# Side-chain recognition between a minibinder and an Enterobacter glycosyltransferase

The target was a glycosyltransferase from Enterobacter.

Target sequence: MKAFVFVNDNGAAYCRYAKNEIPAQFVYGVSKLEKMGFEVKVGEGRLFKDLVSFWKFKPDLFFMPFLKRKTMLYFILAKIFMFPTKFAGWMHLDVFSPPGSRLKRMIHSLLLPFLQLYVKRIDAIFFLSDKTREEIILSRQLPQDRCHFVPWGGRRIFTPPLLKCAMMIKSFLQGERIGISRQ

Starting minibinder: MNEELLRKGKLPAADIIELVIEAKSDHEIQQIVYSSFPKRSIENFLDLLEAAEESPDEQAGQIFMLMFDYYDVNIGKFSKEDQKKIREVLFR

Computed backbone of the complex, before any changes:
């Protein structure tokens, strides 16, 4: 099984983890996927290079620790080349909210209908806030069965919620790997 | 009104956490993010990071993850000394 991990900022978090500058829990379960025997490729945070890397890698899972609007480009690429890639990730902010820049707001308005279609087709979306999950399901008409609340435990570190997310992704991938959906 | 202190990055961490807990929509949380994180001093940033981590509230967890993303994306705005202080919080 192959997993591609989306990184928005030049792979900075994973690079810092590799340098022992942040603990393992802040790389969003990448180390857990590797321990389970997945071949994991992490994006470098450079859009063109990462799209080429994704295209060459042809992953079974595209994991988004931070679901961003630009991840739609990976979905489009997977559809064009007919990759059977499953998409899963965390929505920490509503990706449909307009950006602050005037130029980015215009681009956002043009892309909004396509963004809605993309997000409706993501295989699993995780939320730390059930209020946010319920609001987005209602306002964006998302499939309720693919939108999961994973509660924040507070204190210590945020590892328990992220670990639960990694376990959910593992369970989803195991169902796909055992061929339940391929009968 | 706390709005001015929020925009200046000087609103105390406890007040920000209270605003986030009481937020009725993701739009309100997003306004707090855009108004506060870029303007906070390192001490005020660390205070908020710790307060959000310690709060059991689900929306405080949202703020913590957004603060971590901001730090990661904007690492070059933090001195080596400030990065060390942040690492001490993260490795706790």
């Amino acid at each position: 099984m192959k997993a591609f991990v989306f990184v928005n900022d030049n792979g900075a978090a994973y690079c810092r983890y590799a340098k022992n500058e942040i603990p393992a829990q802040f790389v969003y379960g990448v180390s857990k996927l590797e321990k389970m025997g997945f071949e994991v490729k992490v994006g470098e945070g450079r859009l063109f290079k990462d799209l080429v890397s994704f295209w060459k890698f042809k992953p079974d899972l595209f994991f988004m620790p931070f679901l961003k609007r630009k991840t739609m480009l990976y979905f489009i690429l997977a559809k064009i080349f007919m990759f059977p890639t499953k998409f899963a990730g965390w929505m920490h902010l509503d990706v449909f909210s307009p950006p602050g820049s005037r130029l980015k707001r215009m681009i956002h308005s043009l892309l909004l209908p396509f963004l809605q279609l993309y997000v409706k087709r993501i295989d699993a979306i995780f939320f730390l806030s059930d209020k946010t999950r319920e609001e987005i399901i209602l306002s964006r008409q998302l499939p309720q069965d693919r939108c999961h609340f994973v509660p924040w435990g507070g204190r210590r570190i945020f590892t328990p919620p992220l670990l639960k997310c990694a376990m959910m992704i593992k369970s989803f991938l195991q169902g796909e790997r055992i061929g339940i959906s391929r009968q | 009104m706390n709005e001015e202190l929020l925009r200046k990055g000087k609103l105390p961490a406890a007040d920000i956490i209270e605003l986030v807990i009481e937020a009725k929509s993701d739009h309100e949380i997003q306004q707090i993010v855009y108004s506060s994180f870029p303007k906070r001093s390192i001490e005020n940033f660390l205070d908020l990071l710790e307060a959000a981590e310690e709060s059991p509230d689900e929306q405080a967890g949202q703020i913590f993850m957004l603060m971590f993303d901001y730090y990661d994306v904007n690492i070059g705005k933090f001195s080596k000394e400030d990065q060390k202080k942040i690492r001490e919080v993260l490795f706790r």

All structures and binding outcomes described here were predicted by computation, and none was measured in an assay.

## 1. V73K

The mutation V73K was predicted to weaken binding relative to the starting design, the first reference. Val73, in binder helix 5, had only grazed the target's Asn8 and Asp9. The lysine variant could not be placed reliably, so its contacts offered no explanation.

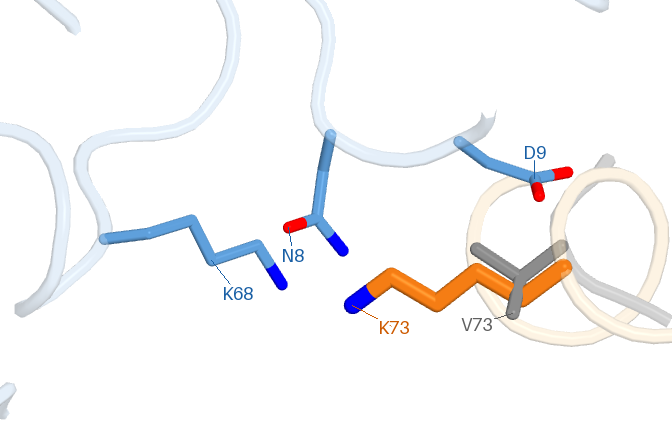
V73K overlaid on the earlier pose, with the old side chain gray, the new one orange, and target Asn8, Asp9 and Lys68 blue. Dashes in these pictures mark polar contacts in a single prediction; the text follows the consensus of the predictions, so the two can differ.

## 2. F64Y and F68M

A design combining F64Y and F68M in helix 5 ranked lower. In the reference, Phe64 lay against target Phe26 and Trp152, and Phe68 against target Ile22, Phe26 and Tyr28. Disturbing this aromatic cluster was a plausible cause, although the new arrangement was uncertain and neither mutation could be singled out.

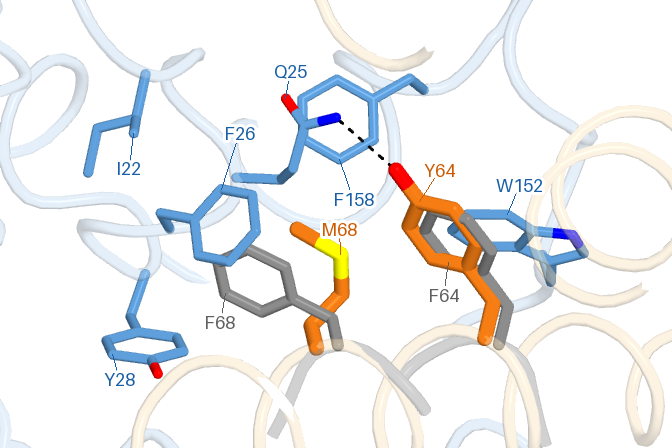
F64Y and F68M with target Ile22, Phe26, Tyr28 and Trp152.

## 3. F64Y

On its own, F64Y was also predicted to bind worse. No dependable pose emerged, but the added hydroxyl may have been hard to accommodate beside the rings of target Phe26 and Trp152. This mutation was thus enough to cause a loss, while the effect of F68M remained unresolved.

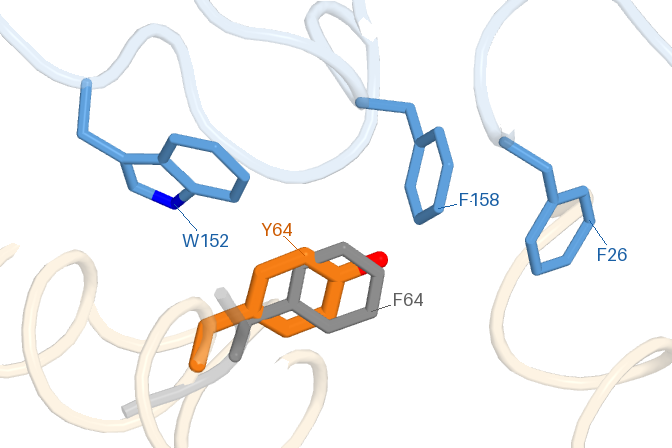
F64Y with target Phe26, Trp152 and Phe158.

## 4. M65E

M65E was predicted to destabilize the complex severely. Met65 had reached from helix 5 into a largely nonpolar pocket formed by target Tyr28, Phe66, His92, Leu128 and Phe158. The variant's placement was unresolved, but stripping water from a carboxylate to bury it there would probably be costly.

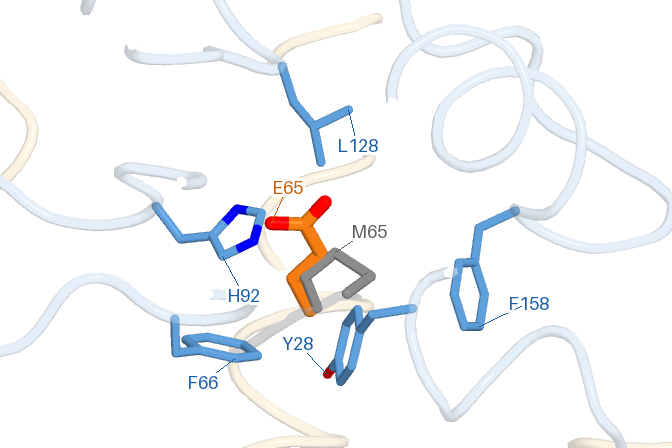
M65E overlaid on the earlier pose, with target Tyr28, Phe66, His92, Leu128 and Phe158.

## 5. R87L

With R87L, in helix 6, the modelled interaction got weaker. Arg87 had rested against target Glu21, and the leucine design had no trustworthy bound structure. A polar side chain may have suited this site better than a purely hydrocarbon one.

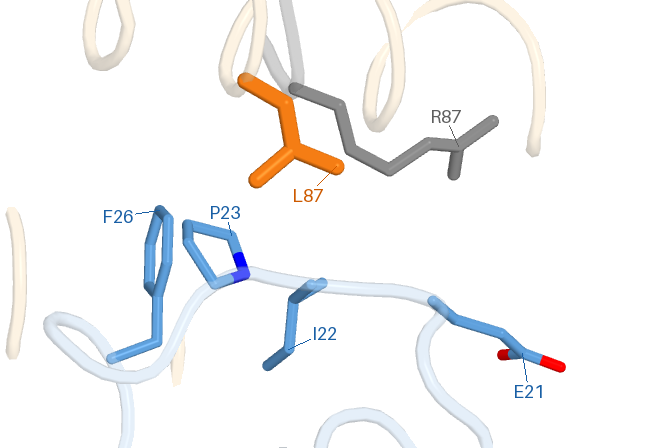
R87L with target Glu21, Ile22, Pro23 and Phe26.

## 6. D26V and Q59N

Together, D26V in helix 3 and Q59N in helix 5 were predicted to strengthen binding, and this design became the reference. Asp26 had hydrogen-bonded to the backbone of target Asp94, but also sat near that residue's negative charge. Val26 gave up the position's hydrogen bonds and nestled against target Leu93, Asp94 and Thr132. At position 59, the shorter amide hydrogen-bonded to target Ser129 instead of Lys131.

Nearby, binder Ser25, His27 and Tyr34 gained contacts with target Glu135, Ser97 and Leu93, respectively, while binder Met65 lost touch with target Leu128. Relief of charge repulsion may have helped, but the two mutations were not tested separately.

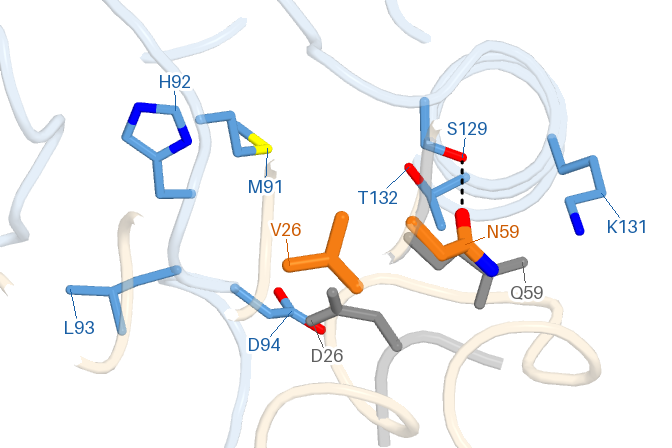
D26V and Q59N with target Leu93, Asp94, Ser129, Lys131 and Thr132.

## 7. E53M

E53M, in helix 4, left predicted binding essentially unchanged and was not kept. Glu53 had formed a salt bridge with target Arg155. Methionine lost it, preserved the hydrogen bond between the two backbones and reached target Phe26. New nonpolar contact may have offset the lost charge pair.

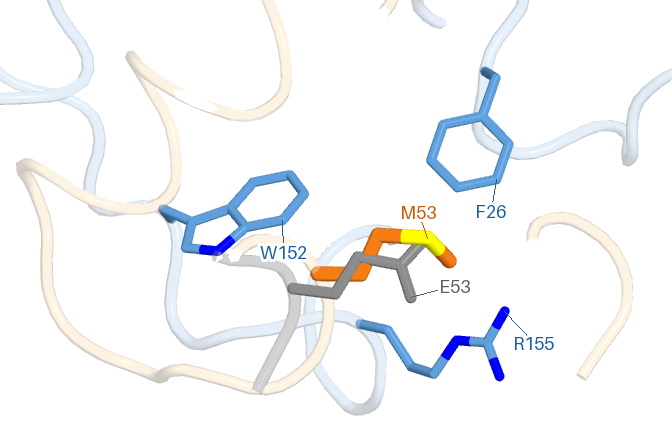
E53M with target Phe26, Trp152 and Arg155.

## 8. D69M and D72L

The helix 5 pair D69M and D72L ranked far lower than the reference. Asp69 had touched target Phe66 and formed a salt bridge with target Lys68, while Asp72 skimmed the target from Asn10 to Ala13. Larger nonpolar side chains may have fitted this partly polar surface poorly, but without a reliable structure or single mutants the cause stayed open.

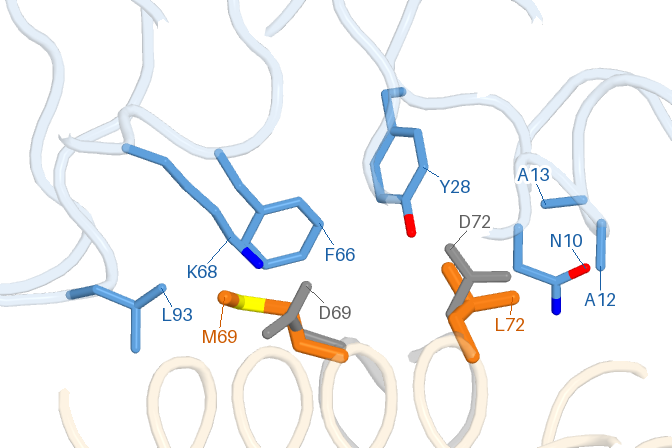
D69M and D72L overlaid on the earlier pose, with target Ala12, Ala13, Phe66 and Lys68.

## 9. E53Q and G61L

Combining E53Q with G61L was predicted to weaken binding greatly. Gly61, in helix 5, had lain just within reach of target Leu128 and Trp152, where a leucine might have lacked room. Glutamine also removed the charge that paired with target Arg155. The earlier tolerance of E53M cast suspicion on G61L, though no credible pose was available to confirm crowding.

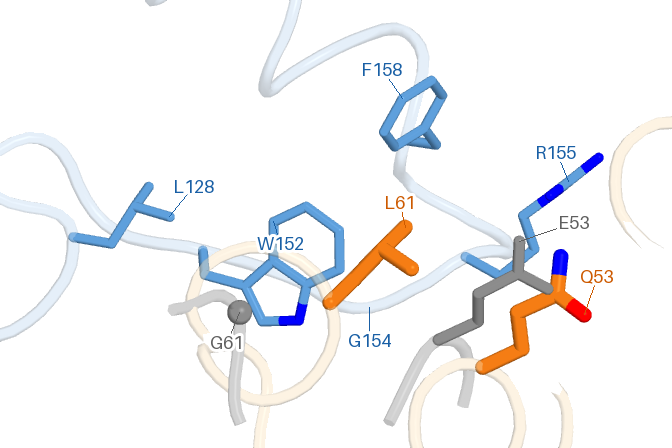
E53Q and G61L overlaid on the earlier pose, with target Leu128, Trp152 and Arg155.

## 10. E58D

E58D, in helix 5, was predicted to stabilize the complex and was carried into the reference. Asp58 stayed against target Ser129 and Phe149 but lacked glutamate's hydrogen bond to the backbone of target Asp130. The contacts did not explain the gain, although a shorter side chain generally has less freedom to lose on binding.

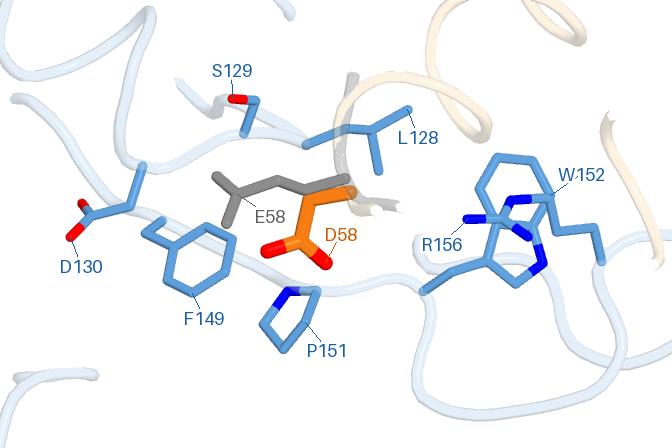
E58D with target Ser129, Asp130 and Phe149.

## 11. A60M and Y71L

The design carrying A60M and Y71L was predicted to bind far worse. Neither helix 5 position made lasting contact with the target before or after mutation, and binder Met65 even regained target Leu128. The loss was therefore possibly indirect, arising from altered packing within the binder.

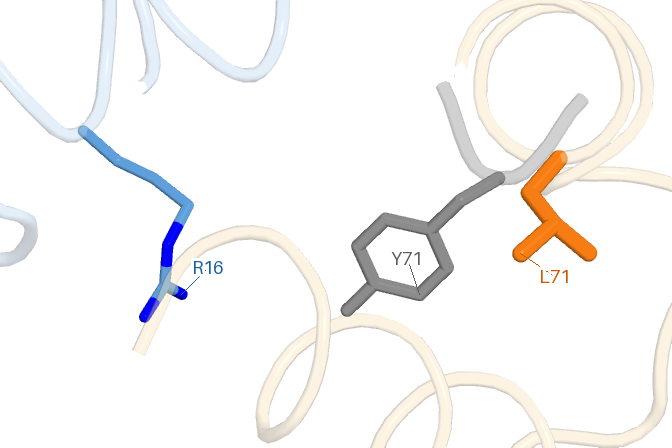
Y71L with target Arg16.

## 12. D58P

The modelled interaction got weaker with D58P. Proline still touched target Ser129 but no longer Phe149, and new contacts between binder Asp72 and target Ala12 evidently did not compensate. The lost contact or proline's constraint on the backbone could have been responsible.

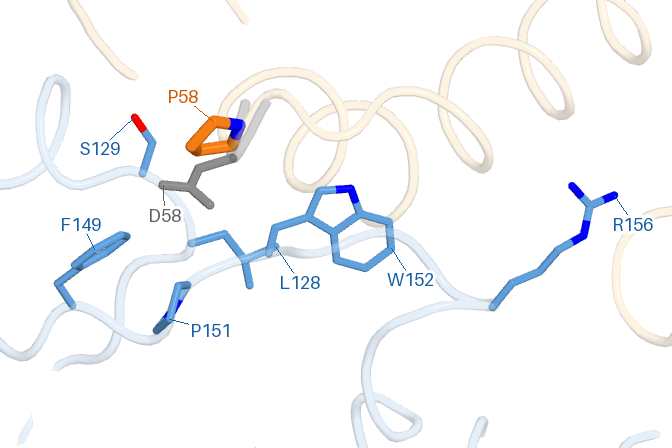
D58P with target Ser129, Phe149 and Pro151.

## 13. I21T

I21T, in helix 2, ranked level with the reference and was not adopted. Isoleucine and threonine both hydrogen-bonded to target Lys131 through the binder's backbone, which probably explained why the side chain mattered little.

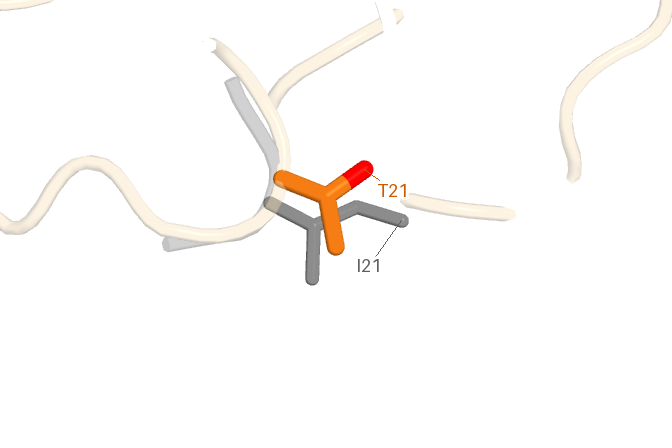
I21T, with no target residue near enough to be drawn.

## 14. E53Q and V73K

Pairing E53Q with V73K was predicted to destabilize the complex. Position 53 lost its contact with target Arg156 and only brushed Gly154 and Arg155. Val73 had leaned on target Asn8, whereas Lys73 met target Asp9 and approached target Lys68, whose like charge may have repelled it in this pose.

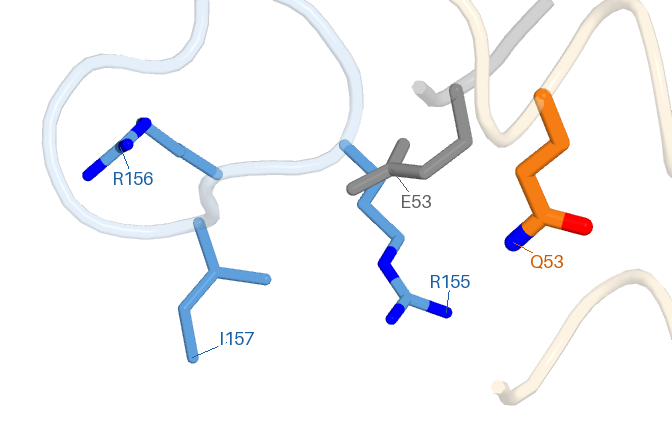
E53Q with target Arg155, Arg156 and Ile157.

## 15. E53Q, D72S and F91A

The combination of E53Q, D72S and F91A made no appreciable difference to predicted binding, and the reference stood. Ser72 lacked aspartate's salt bridge to target Arg16, and Ala91, in helix 6, lost phenylalanine's contacts with target Ile22 and Pro23. Gln53 traded contact with target Arg156 for a backbone hydrogen bond to Arg155. Either the lost contacts contributed little or the changes cancelled out.

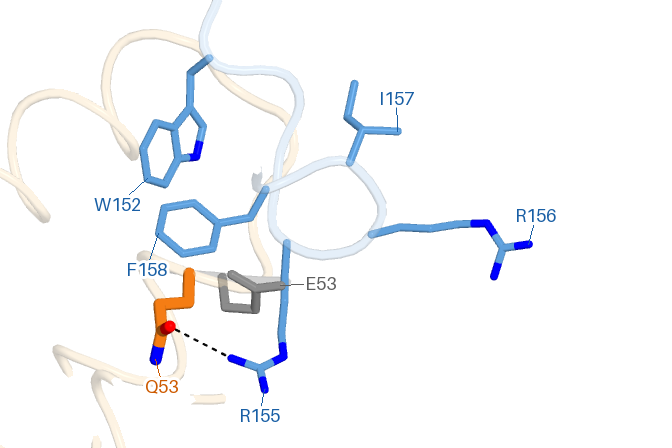
E53Q with target Trp152, Arg155 and Arg156.

## 16. E53Q, V73K and R87D

With E53Q, V73K and R87D together, the modelled interaction got stronger, and all three entered the reference. Asp87 formed a salt bridge with target Arg16, replacing arginine's contact with target Glu21. Gln53 stayed against target Arg156, while Lys73 left target Asn8 for Asp9 and Gly11 and hydrogen-bonded to Tyr28. Binder Asp69 exchanged its salt bridge to target Lys68 for a hydrogen bond to Tyr28, and binder Leu66 and Asp72 reached target Phe66 and Gly11, respectively.

Only R87D distinguished this design from design 14, so it made the difference in this background. Its salt bridge may have settled the binder into a position that accommodated Lys73.

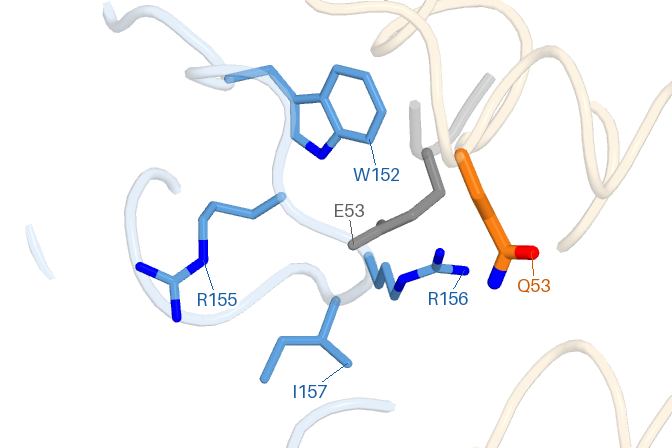
E53Q with target Trp152, Arg155, Arg156 and Ile157.

## 17. D58Y

D58Y ranked lower than the new reference. Tyrosine kept aspartate's contacts with target Ser129 and Phe149 and extended to Pro151, but binder Leu66 parted from target Phe66. The bulky ring may have nudged helix 5, gaining local contact at the expense of fit farther along.

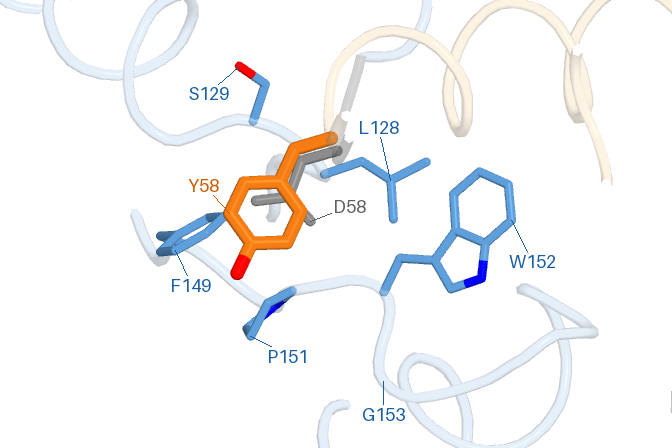
D58Y with target Ser129, Phe149 and Pro151.

## What the predictions favored

Design 16 was the best overall and was predicted to bind far better than the start, with a confidently modelled interface. It carried D26V, E53Q, E58D, Q59N, V73K and R87D.

Final minibinder: MNEELLRKGKLPAADIIELVIEAKSVHEIQQIVYSSFPKRSIENFLDLLEAAQESPDDNAGQIFMLMFDYYDKNIGKFSKEDQKKIDEVLFR

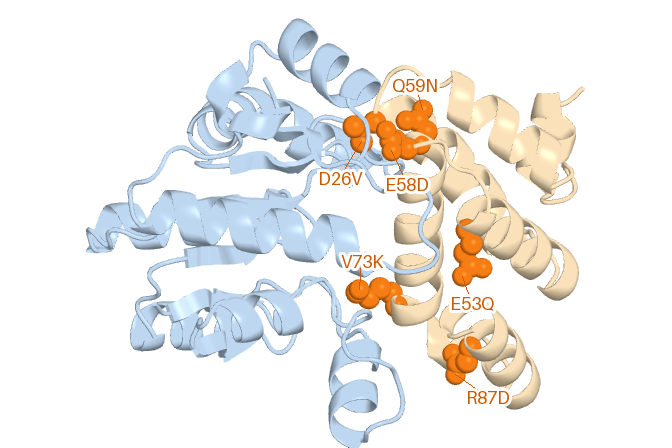
The final complex, with the target pale blue, the binder pale orange and side chains that differ from the start as orange spheres.

The predictions favored a nonpolar face on binder helix 5, where Phe64, Met65, Leu66 and Phe68 covered a target surface that included Phe26, Tyr28, Phe66, Leu93, Trp152 and Phe158. Around this core they favored short polar side chains: Asp58 against target Ser129 and Phe149, and Asp87 opposite target Arg16. Valine at binder position 26, beside target Leu93 and Asp94, was favored jointly with asparagine at 59. Binder Lys73 was accepted only in the design containing Asp87, whereas positions 21 and 53 appeared more permissive.

The binder changes to avoid were a negative charge at 65, an added hydroxyl at 64, proline or tyrosine at 58, and leucine at 87. Paired mutations also argued against bulk at Gly61, against making both Asp69 and Asp72 nonpolar, and against combining A60M with Y71L, even though those last two positions had no steady contact with the target.